Engineer: The target is the KANL3/Tex30 alpha/beta hydrolase-like domain-containing protein from Acidimicrobium sp. BACL17 MAG-120823-bin42.

Target sequence: MCIGYPLHPPKKPDQLRIAHLPQLNTQSLFISGTRDEFGTPAELGDALALLPAPPLVHLIDGGRHELQGHDELVATLIRQWLQTL

Starting minibinder: SVRARLDRVLISIMRRARRLRGRREPAPVLARVRLGDHSIELRVSHDGEDGALWIEMPVGSAPAPSLRAVLAILSSPEFERQFDRNLERVLRQ

Structure prediction before any mutation:
Amino acid sequence: MCIGYPLHPPKKPDQLRIAHLPQLNTQSLFISGTRDEFGTPAELGDALALLPAPPLVHLIDGGRHELQGHDELVATLIRQWLQTL
Amino acid sequence: SVRARLDRVLISIMRRARRLRGRREPAPVLARVRLGDHSIELRVSHDGEDGALWIEMPVGSAPAPSLRAVLAILSSPEFERQFDRNLERVLRQ
Repeated sequence: MCIGYPLHPPKKPDQLRIAHLPQLNTQSLFISGTRDEFGTPAELGDALALLPAPPLVHLIDGGRHELQGHDELVATLIRQWLQTL
Repeated sequence: SVRARLDRVLISIMRRARRLRGRREPAPVLARVRLGDHSIELRVSHDGEDGALWIEMPVGSAPAPSLRAVLAILSSPEFERQFDRNLERVLRQ
């Protein structure tokens, strides 16, 4: 699973870090904030379509890249995801 | 409870890994552990320059582990030794 996937550097949306995504053959969870400067929800959605197996995606409203202040929610989401494996 | 203990362990991991923000080594692997017949490799990494936190848990074909088993591995001496050793290594760079 990935917390705060850095899809591109801030202010450089054409420098996508997607080359490895078609090779992620495992079940996956992505947790990202809706205010993440490293990738918008739409950009993230487009990139995650490259995954061979569809991921579970959770967007935290108002969350930024580090998801500061959201640690308990993130831990809960990870635990719930582990129970689905 | 196992759920509460697991949440505290995960929060501790996330907080400690955030210390790697801005470090030169991108996406360091902090620990790799195996869990019985289940082939889970827990990679705890941080994309150094960008400050991202990665926790990668690739899953094999074995049945999913119990929460108690996951808690045991993430609180084990082997996990803590690997995590601390690699964290200190990257922080020294």

Analyst: Every structure and binding effect here is a computed prediction, not a measurement.

Engineer: The first trial makes Ile11→Val, Met14→Leu and Trp54→Phe in the binder. Ile11 and Met14, on its first helix, meet the target helix around Asp71, while strand residue Trp54 touches target Cys2 and Tyr5. What would you expect for binding?

Analyst: Probably no change, so the start remains the working design. Val11 loses target Ala75 and Phe54 loses Tyr5, while Leu14 trades Ile3 and Asp71 for Ala75 and Ile78. These hydrophobic swaps may roughly balance.

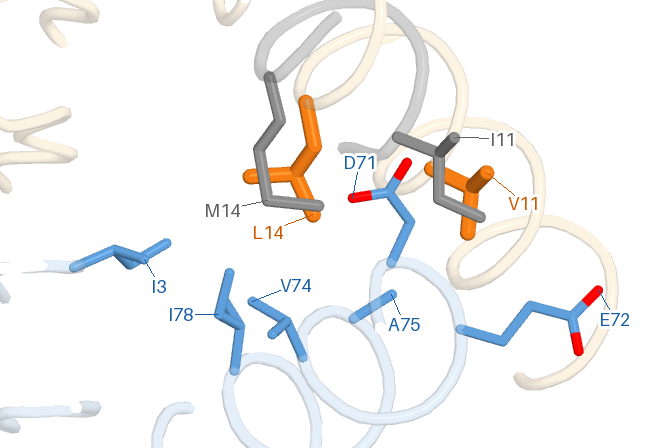
Met14→Leu and Ile11→Val, with old side chains gray, new ones orange and target residues, including Asp71, Ala75 and Ile78, blue. In every panel, a dashed line is a polar contact in that particular model; some don't hold up in repeat predictions, and the text doesn't count them.

Engineer: Next come Ile11→Pro, Trp54→Tyr and Ile55→Arg. Ile55 pairs its backbone with target Met1. Gain, loss or no change?

Analyst: A large predicted loss, with no reliable bound arrangement. Proline may break the helix, and arginine may suit the strand poorly, but their effects are not separated.

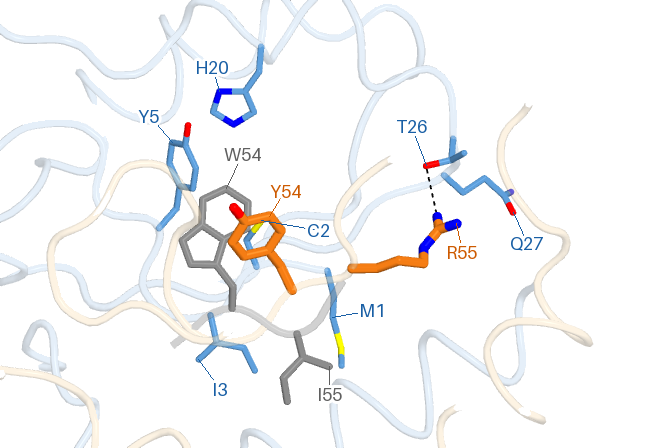
Trp54→Tyr and Ile55→Arg, with target Met1, Cys2, Ile3 and Tyr5.

Engineer: Binder Arg3 lies against target Arg79, and Met14 against target Ile3, Asp71 and Val74. Is binding enhanced by Arg3→Pro, Ile11→Val, Met14→Arg and Trp54→Phe?

Analyst: No, it is predicted to diminish, and the placement is uncertain. Val11 and Phe54 are tolerated in the first trial, so suspicion falls on the helix proline or the charge at the largely hydrophobic site of residue 14.

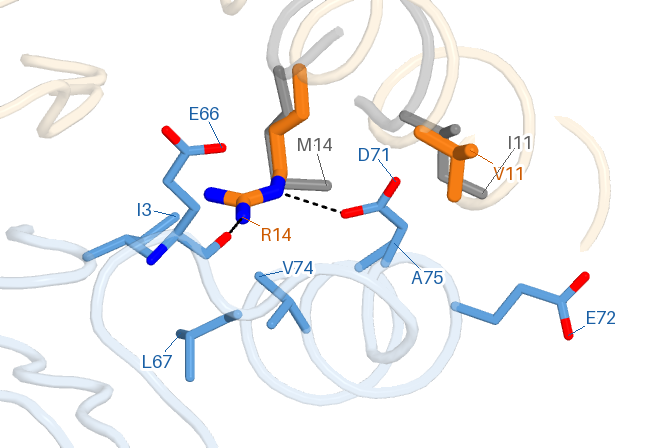
Met14→Arg and Ile11→Val, with target Ile3, Asp71 and Val74.

Engineer: Binder Asp7 and Arg15 form salt bridges with target Arg79 and Asp71 respectively, and loop residue Leu53 bonds to the backbone of target Ile3. Do Asp7→Tyr, Arg15→Leu and Leu53→Ala enhance affinity over the working design?

Analyst: No, predicted affinity is greatly diminished. No dependable contacts emerge, but removing two salt bridges is a plausible cause.

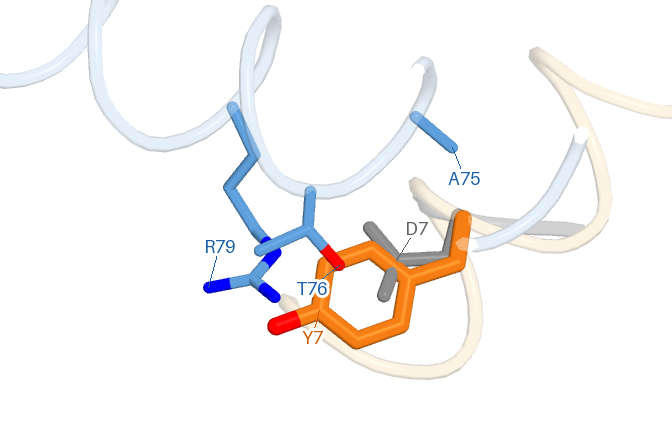
Asp7→Tyr laid onto the earlier design's pose, with target Ala75, Thr76 and Arg79.

Engineer: Do Arg3→Glu, Met14→Leu, Asp47→Pro and Trp54→Tyr reduce affinity? Asp47, in a binder loop, has a salt bridge to target Arg17.

Analyst: No, predicted affinity increases, and this becomes the working design. Glu3 still touches target Arg79, without the like-charge repulsion. Leu14 meets target Asp71 and Val74, Tyr54 keeps Cys2, and Pro47 has no steady partner. Relieving the repulsion is an attractive explanation, though four mutations share the result.

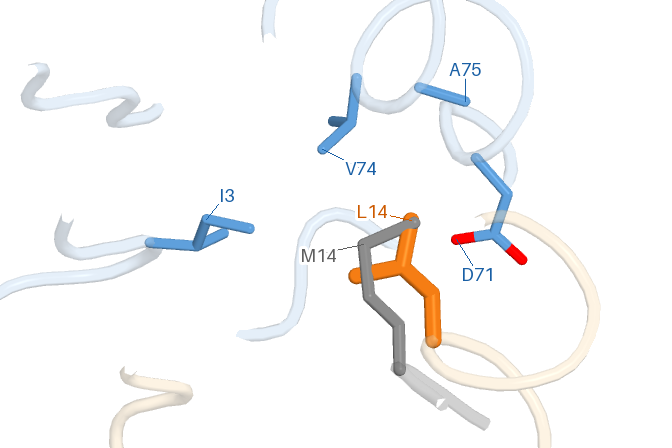
Met14→Leu, with target Ile3, Asp71, Val74 and Ala75.

Engineer: True or false: Asp7→Asn alone, neutralizing the residue that bridges to target Arg79, would outperform the working design.

Analyst: False, it is predicted to underperform. Asn7 touches target Ala75 and hydrogen-bonds to Thr76 and Arg79, but these neutral contacts apparently cannot replace the salt bridge.

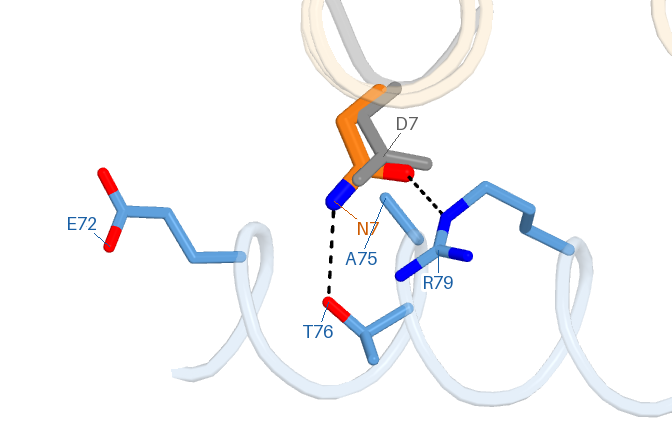
Asp7→Asn, with target Ala75, Thr76 and Arg79.

Engineer: Binder Leu6 and Asp7 both contact target Arg79, and loop residue Ala64 touches target Leu85. What would you expect from Leu6→Glu, Asp7→Phe and Ala64→Ile?

Analyst: Probably much weaker binding. The modelled complex is too uncertain to read, though losing the acid at position 7 again may contribute.

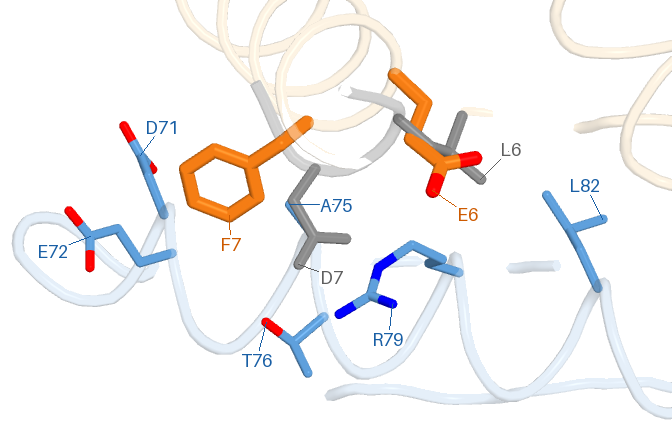
Asp7→Phe and Leu6→Glu, with target Ala75, Arg79 and Leu82.

Engineer: Gain, loss or no change from Leu14→Pro, Arg15→Met, Leu53→Tyr and Tyr54→Asp? The first two positions contact target Asp71, the others target Ile3 and Cys2.

Analyst: A large computed loss, without a trustworthy pose. A mid-helix proline, a missing salt bridge and an acid replacing an aromatic ring could each hurt.

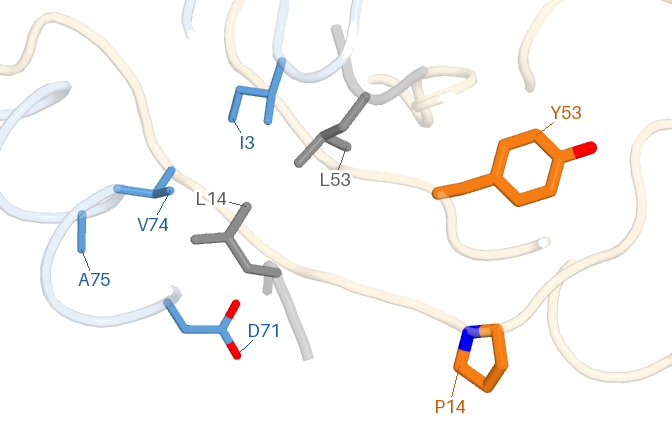
Leu14→Pro and Leu53→Tyr laid onto the earlier design's pose, with target Ile3, Asp71 and Val74.

Engineer: Is binding enhanced by Asp7→Glu, Pro28→Gly and Pro65→Val? Asp7 reaches only target Arg79, and neither proline has a steady target contact.

Analyst: Yes, it is predicted to be enhanced, and all three are carried forward. Glu7 keeps the salt bridge, touches target Ala75 and hydrogen-bonds to Thr76. Loop residue Val65 takes over target Leu85 from binder Ala64, while strand residue Gly28 makes no lasting contact. The longer acid seems to combine charge with reach, although its contribution is not isolated.

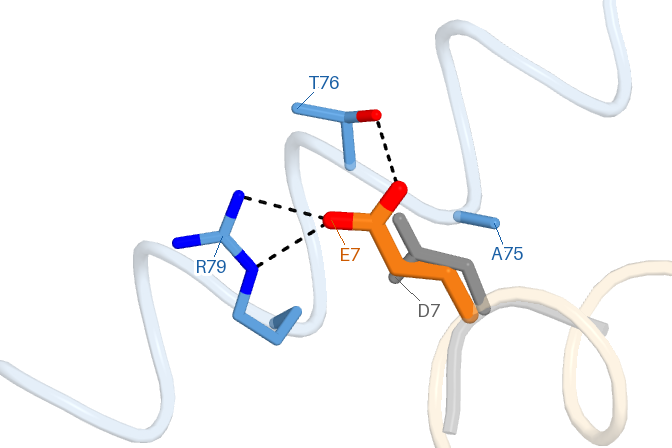
Asp7→Glu, with target Ala75, Thr76 and Arg79.

Engineer: Binder Ile11 touches target Asp71, Glu72 and Ala75, loop residue Asp50 meets target Arg17 and Phe38, and Val59 has no steady partner. Do Ile11→His, Asp50→Tyr and Val59→His enhance affinity over the working design?

Analyst: No, modelled affinity is diminished. His11 retains only target Asp71, and neither Tyr50 nor His59 holds a contact. Thinner helix packing and the lost salt bridge to Arg17 may both matter.

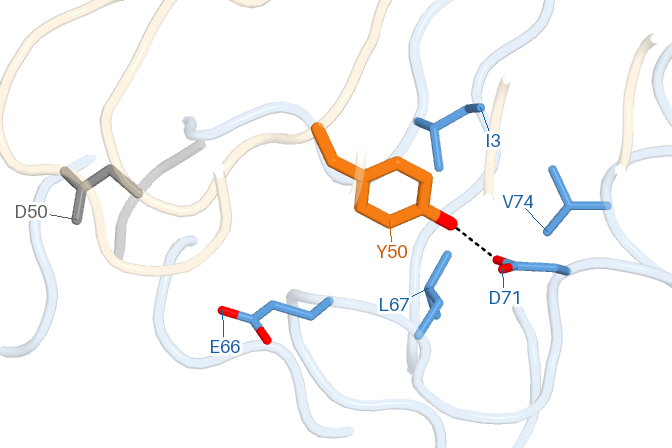
Asp50→Tyr, with the old binder laid onto the new pose and target Ile3, Glu66 and Asp71 drawn.

Engineer: Do Glu7→Gln, Arg18→Tyr, Arg21→Lys and Ile55→Thr reduce affinity? Both helix arginines bond to the backbone of target Glu66, Arg18 also bridges to target Asp71, and Ile55 pairs with target Met1.

Analyst: Yes, predicted affinity falls sharply. Gln7 makes several hydrogen bonds, and Tyr18 and Lys21 still reach target Glu66, but the salt bridges from positions 7 and 18 are gone. Thr55 only grazes target Met1 and Cys2. Lost charge pairing and strand pairing are both likely costs.

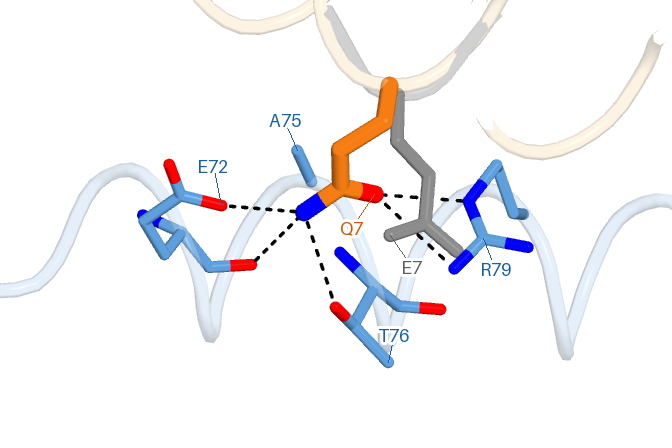
Glu7→Gln, with target Glu72, Thr76 and Arg79.

Engineer: True or false: Ser45→Pro, at a binder strand position with no steady target contact, would outperform the working design.

Analyst: False, it is expected to underperform. Pro45 has no steady partner either, so contacts do not explain this. Proline lacks a backbone amide hydrogen and may disturb the binder's own sheet.

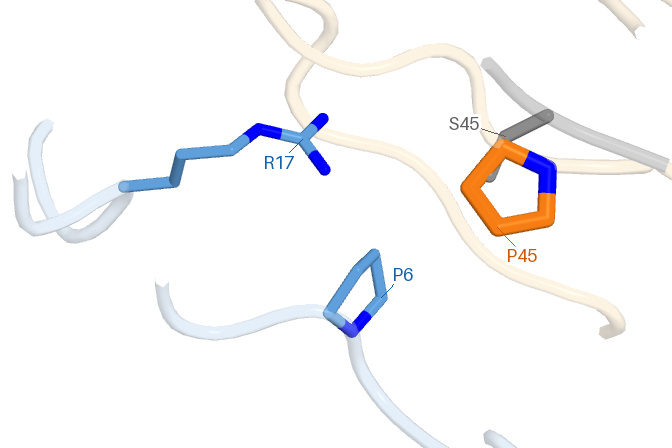
Ser45→Pro, with target Pro6 and Arg17.

Engineer: What would Glu3→Ser, Glu7→Asp, Arg18→Ile and Leu53→Met do to binding? Both glutamates touch target Arg79, Arg18 holds target Glu66 and Asp71, and Leu53 pairs with target Ile3.

Analyst: Probably weaken it greatly. Ser3 and Asp7 keep target Arg79, but Asp7 misses Ala75 and Thr76. Ile18 scarcely reaches target Glu66, and Met53 disengages. Losing arginine's polar network may be a substantial part of the cost.

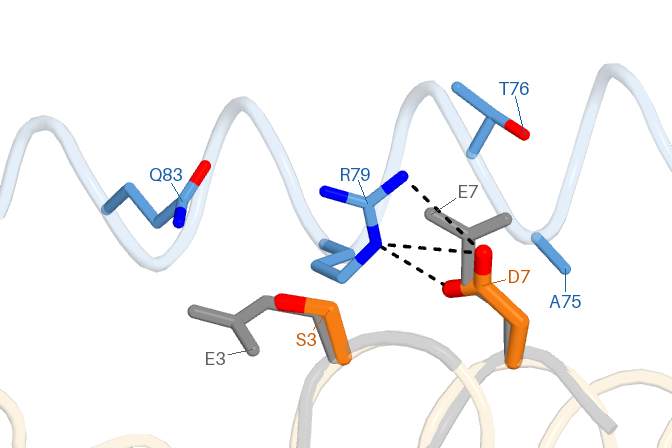
Glu7→Asp and Glu3→Ser, with target Ala75, Thr76 and Arg79.

Engineer: Gain, loss or no change from Arg18→Thr, His46→Ile, Ala52→Phe and Leu67→Asp? His46 has no steady partner, Ala52 touches target Pro6, and Leu67, on the binder's second helix, meets target Arg79, Leu82 and Gln83.

Analyst: A large predicted loss, leaving the binding geometry unresolved. Beyond removing Arg18, this puts a charge where leucine covers a hydrophobic patch, and may crowd the loop.

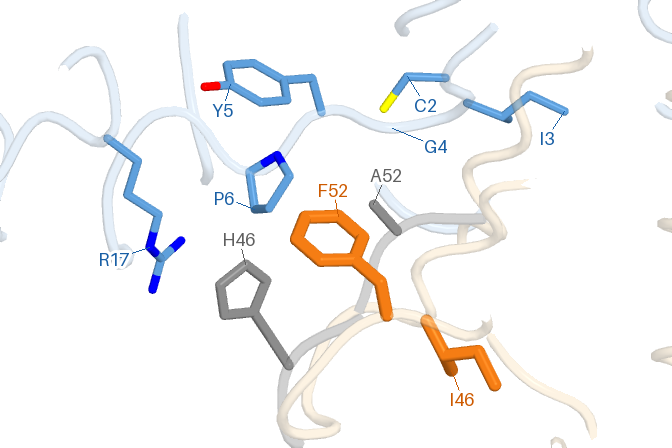
Ala52→Phe and His46→Ile laid onto the earlier design's pose, with target Tyr5, Pro6 and Arg17.

Engineer: Is binding enhanced by Leu6→Glu, Glu7→Pro, Arg18→His and Ala52→Ser? These alter contacts with target Arg79, Asp71, Glu66 and Pro6.

Analyst: No, it is predicted to be far weaker, and no convincing complex forms. Proline removes the acid at position 7 and probably distorts the helix, while histidine lacks arginine's reach and dependable charge.

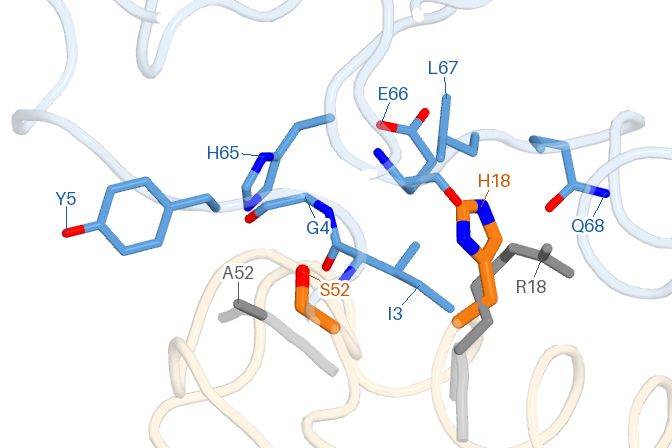
Arg18→His and Ala52→Ser laid onto the earlier design's pose, with target Tyr5, His65 and Glu66.

Engineer: Binder Leu53 rests against target Ile3 and shares a backbone hydrogen bond with it. Does Leu53→Pro alone enhance affinity over the working design?

Analyst: Yes, predicted affinity is enhanced, and Pro53 joins the working design. Its backbone bonds to target His65 instead. Binder Pro47 now touches target Pro6 and Arg17, while Asp50 leaves target Arg17 and Phe38 for Pro9. Proline may steady this loop in a better-fitting shape.

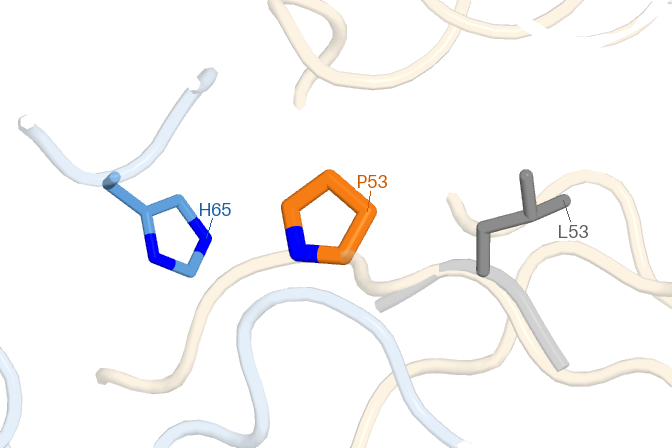
Leu53→Pro, with the old binder laid onto the new pose and target His65 drawn.

Engineer: Do Glu7→Asp, Arg21→Asp and Ala52→His reduce affinity? Arg21 lies against target Glu66, and Ala52 now touches target Phe38 and His65.

Analyst: Yes, computed affinity decreases. His52 adds a hydrogen bond to target His65, but Asp7 again loses Ala75 and Thr76, and Asp21 puts a like charge beside Glu66. Shorter reach, repulsion or both could be responsible.

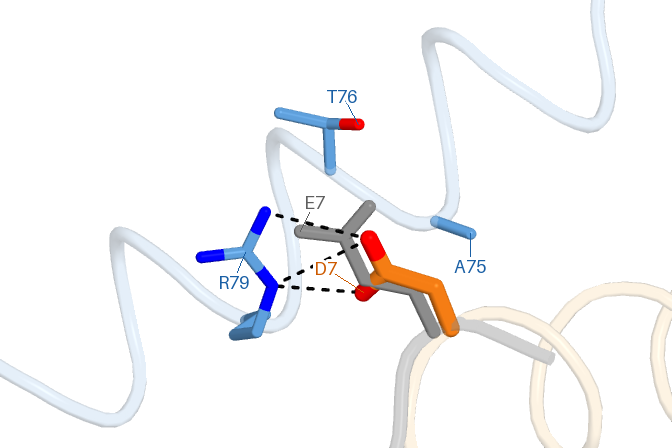
Glu7→Asp, with target Ala75, Thr76 and Arg79.

Engineer: Binder Ala64 only brushes target Leu85, while binder Leu67 meets target Arg79, Leu82 and Gln83. True or false: Arg21→Glu, Ala64→Glu and Leu67→Met would outperform the working design.

Analyst: False, the prediction is a tie, so the working design stays. Met67 keeps target Leu82 and Gln83, Glu64 remains peripheral, and binder Glu3 gains a hydrogen bond to Gln83. Glu21 sits beside target Glu66, suggesting that repulsion there is mild or offset.

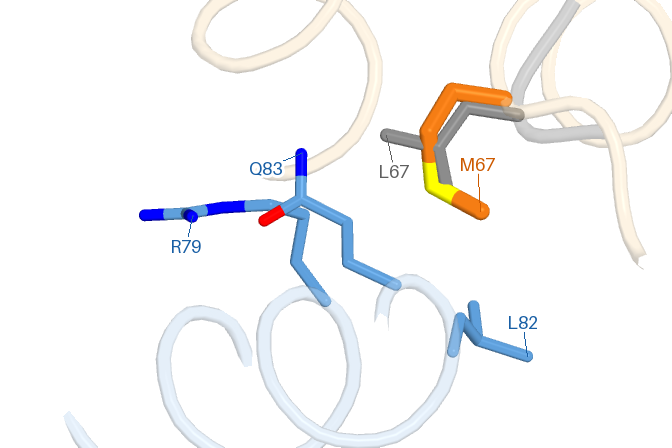
Leu67→Met, with target Arg79, Leu82 and Gln83.

Engineer: What would you expect from Glu3→Gln, Glu7→Asp, Arg15→Leu and Arg18→Lys? Both glutamates contact target Arg79, and both arginines bridge to target Asp71.

Analyst: Probably weaker binding. Gln3 hydrogen-bonds to target Arg79, and Lys18 preserves the bonds to Glu66 and Asp71. Leu15 loses its salt bridge and Asp7 reaches only Arg79, making these two the likelier causes.

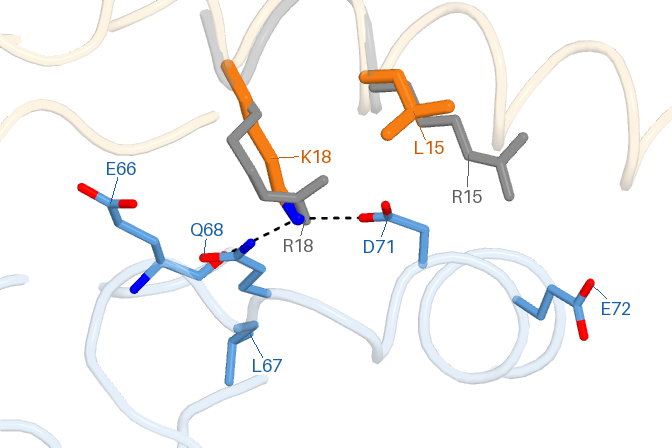
Arg18→Lys and Arg15→Leu, with target Glu66, Gln68 and Asp71.

Engineer: Which design is best overall?

Analyst: The one carrying Arg3→Glu, Asp7→Glu, Met14→Leu, Pro28→Gly, Asp47→Pro, Leu53→Pro, Trp54→Tyr and Pro65→Val. It is predicted to bind far better than the start, with a confidently modelled interface.

Its sequence: SVEARLERVLISILRRARRLRGRREPAGVLARVRLGDHSIELRVSHPGEDGAPYIEMPVGSAPAVSLRAVLAILSSPEFERQFDRNLERVLRQ

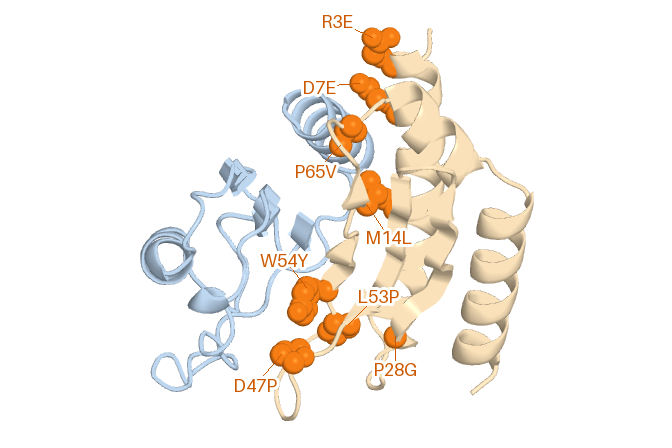
The whole final complex, with the target pale blue, the binder pale orange and side chains that differ from the start as orange spheres.

Engineer: What does this target want from a binder?

Analyst: The predictions favor a helix with hydrophobic residues at binder positions 10, 11 and 14, covering the target around Val74, Ala75 and Ile78, flanked by complementary charges. On one side, they favor an acid at 7, preferably glutamate, facing target Arg79, and probably no positive charge at 3. On the other, arginines at 15 and 18 pair with target Asp71.

They also favor a strand along the target's edge. In the final model, binder Ile55 and Met57 pair with target Ile3 and Met1, a two-residue shift from the start. Beside them, aromatic Tyr54 covers target Cys2 and Tyr5, and Pro53 bonds to target His65. Hydrophobic binder residues at 59, 65 and 67 cover the patch around target Leu82 and Leu85.

The predictions disfavor neutralizing position 7 and placing proline in the strand at 45. Combined mutations, which are less conclusive, also argue against proline within the first helix, removing the positive charges at 15 and 18, and charging positions 14, 54, 55 or 67.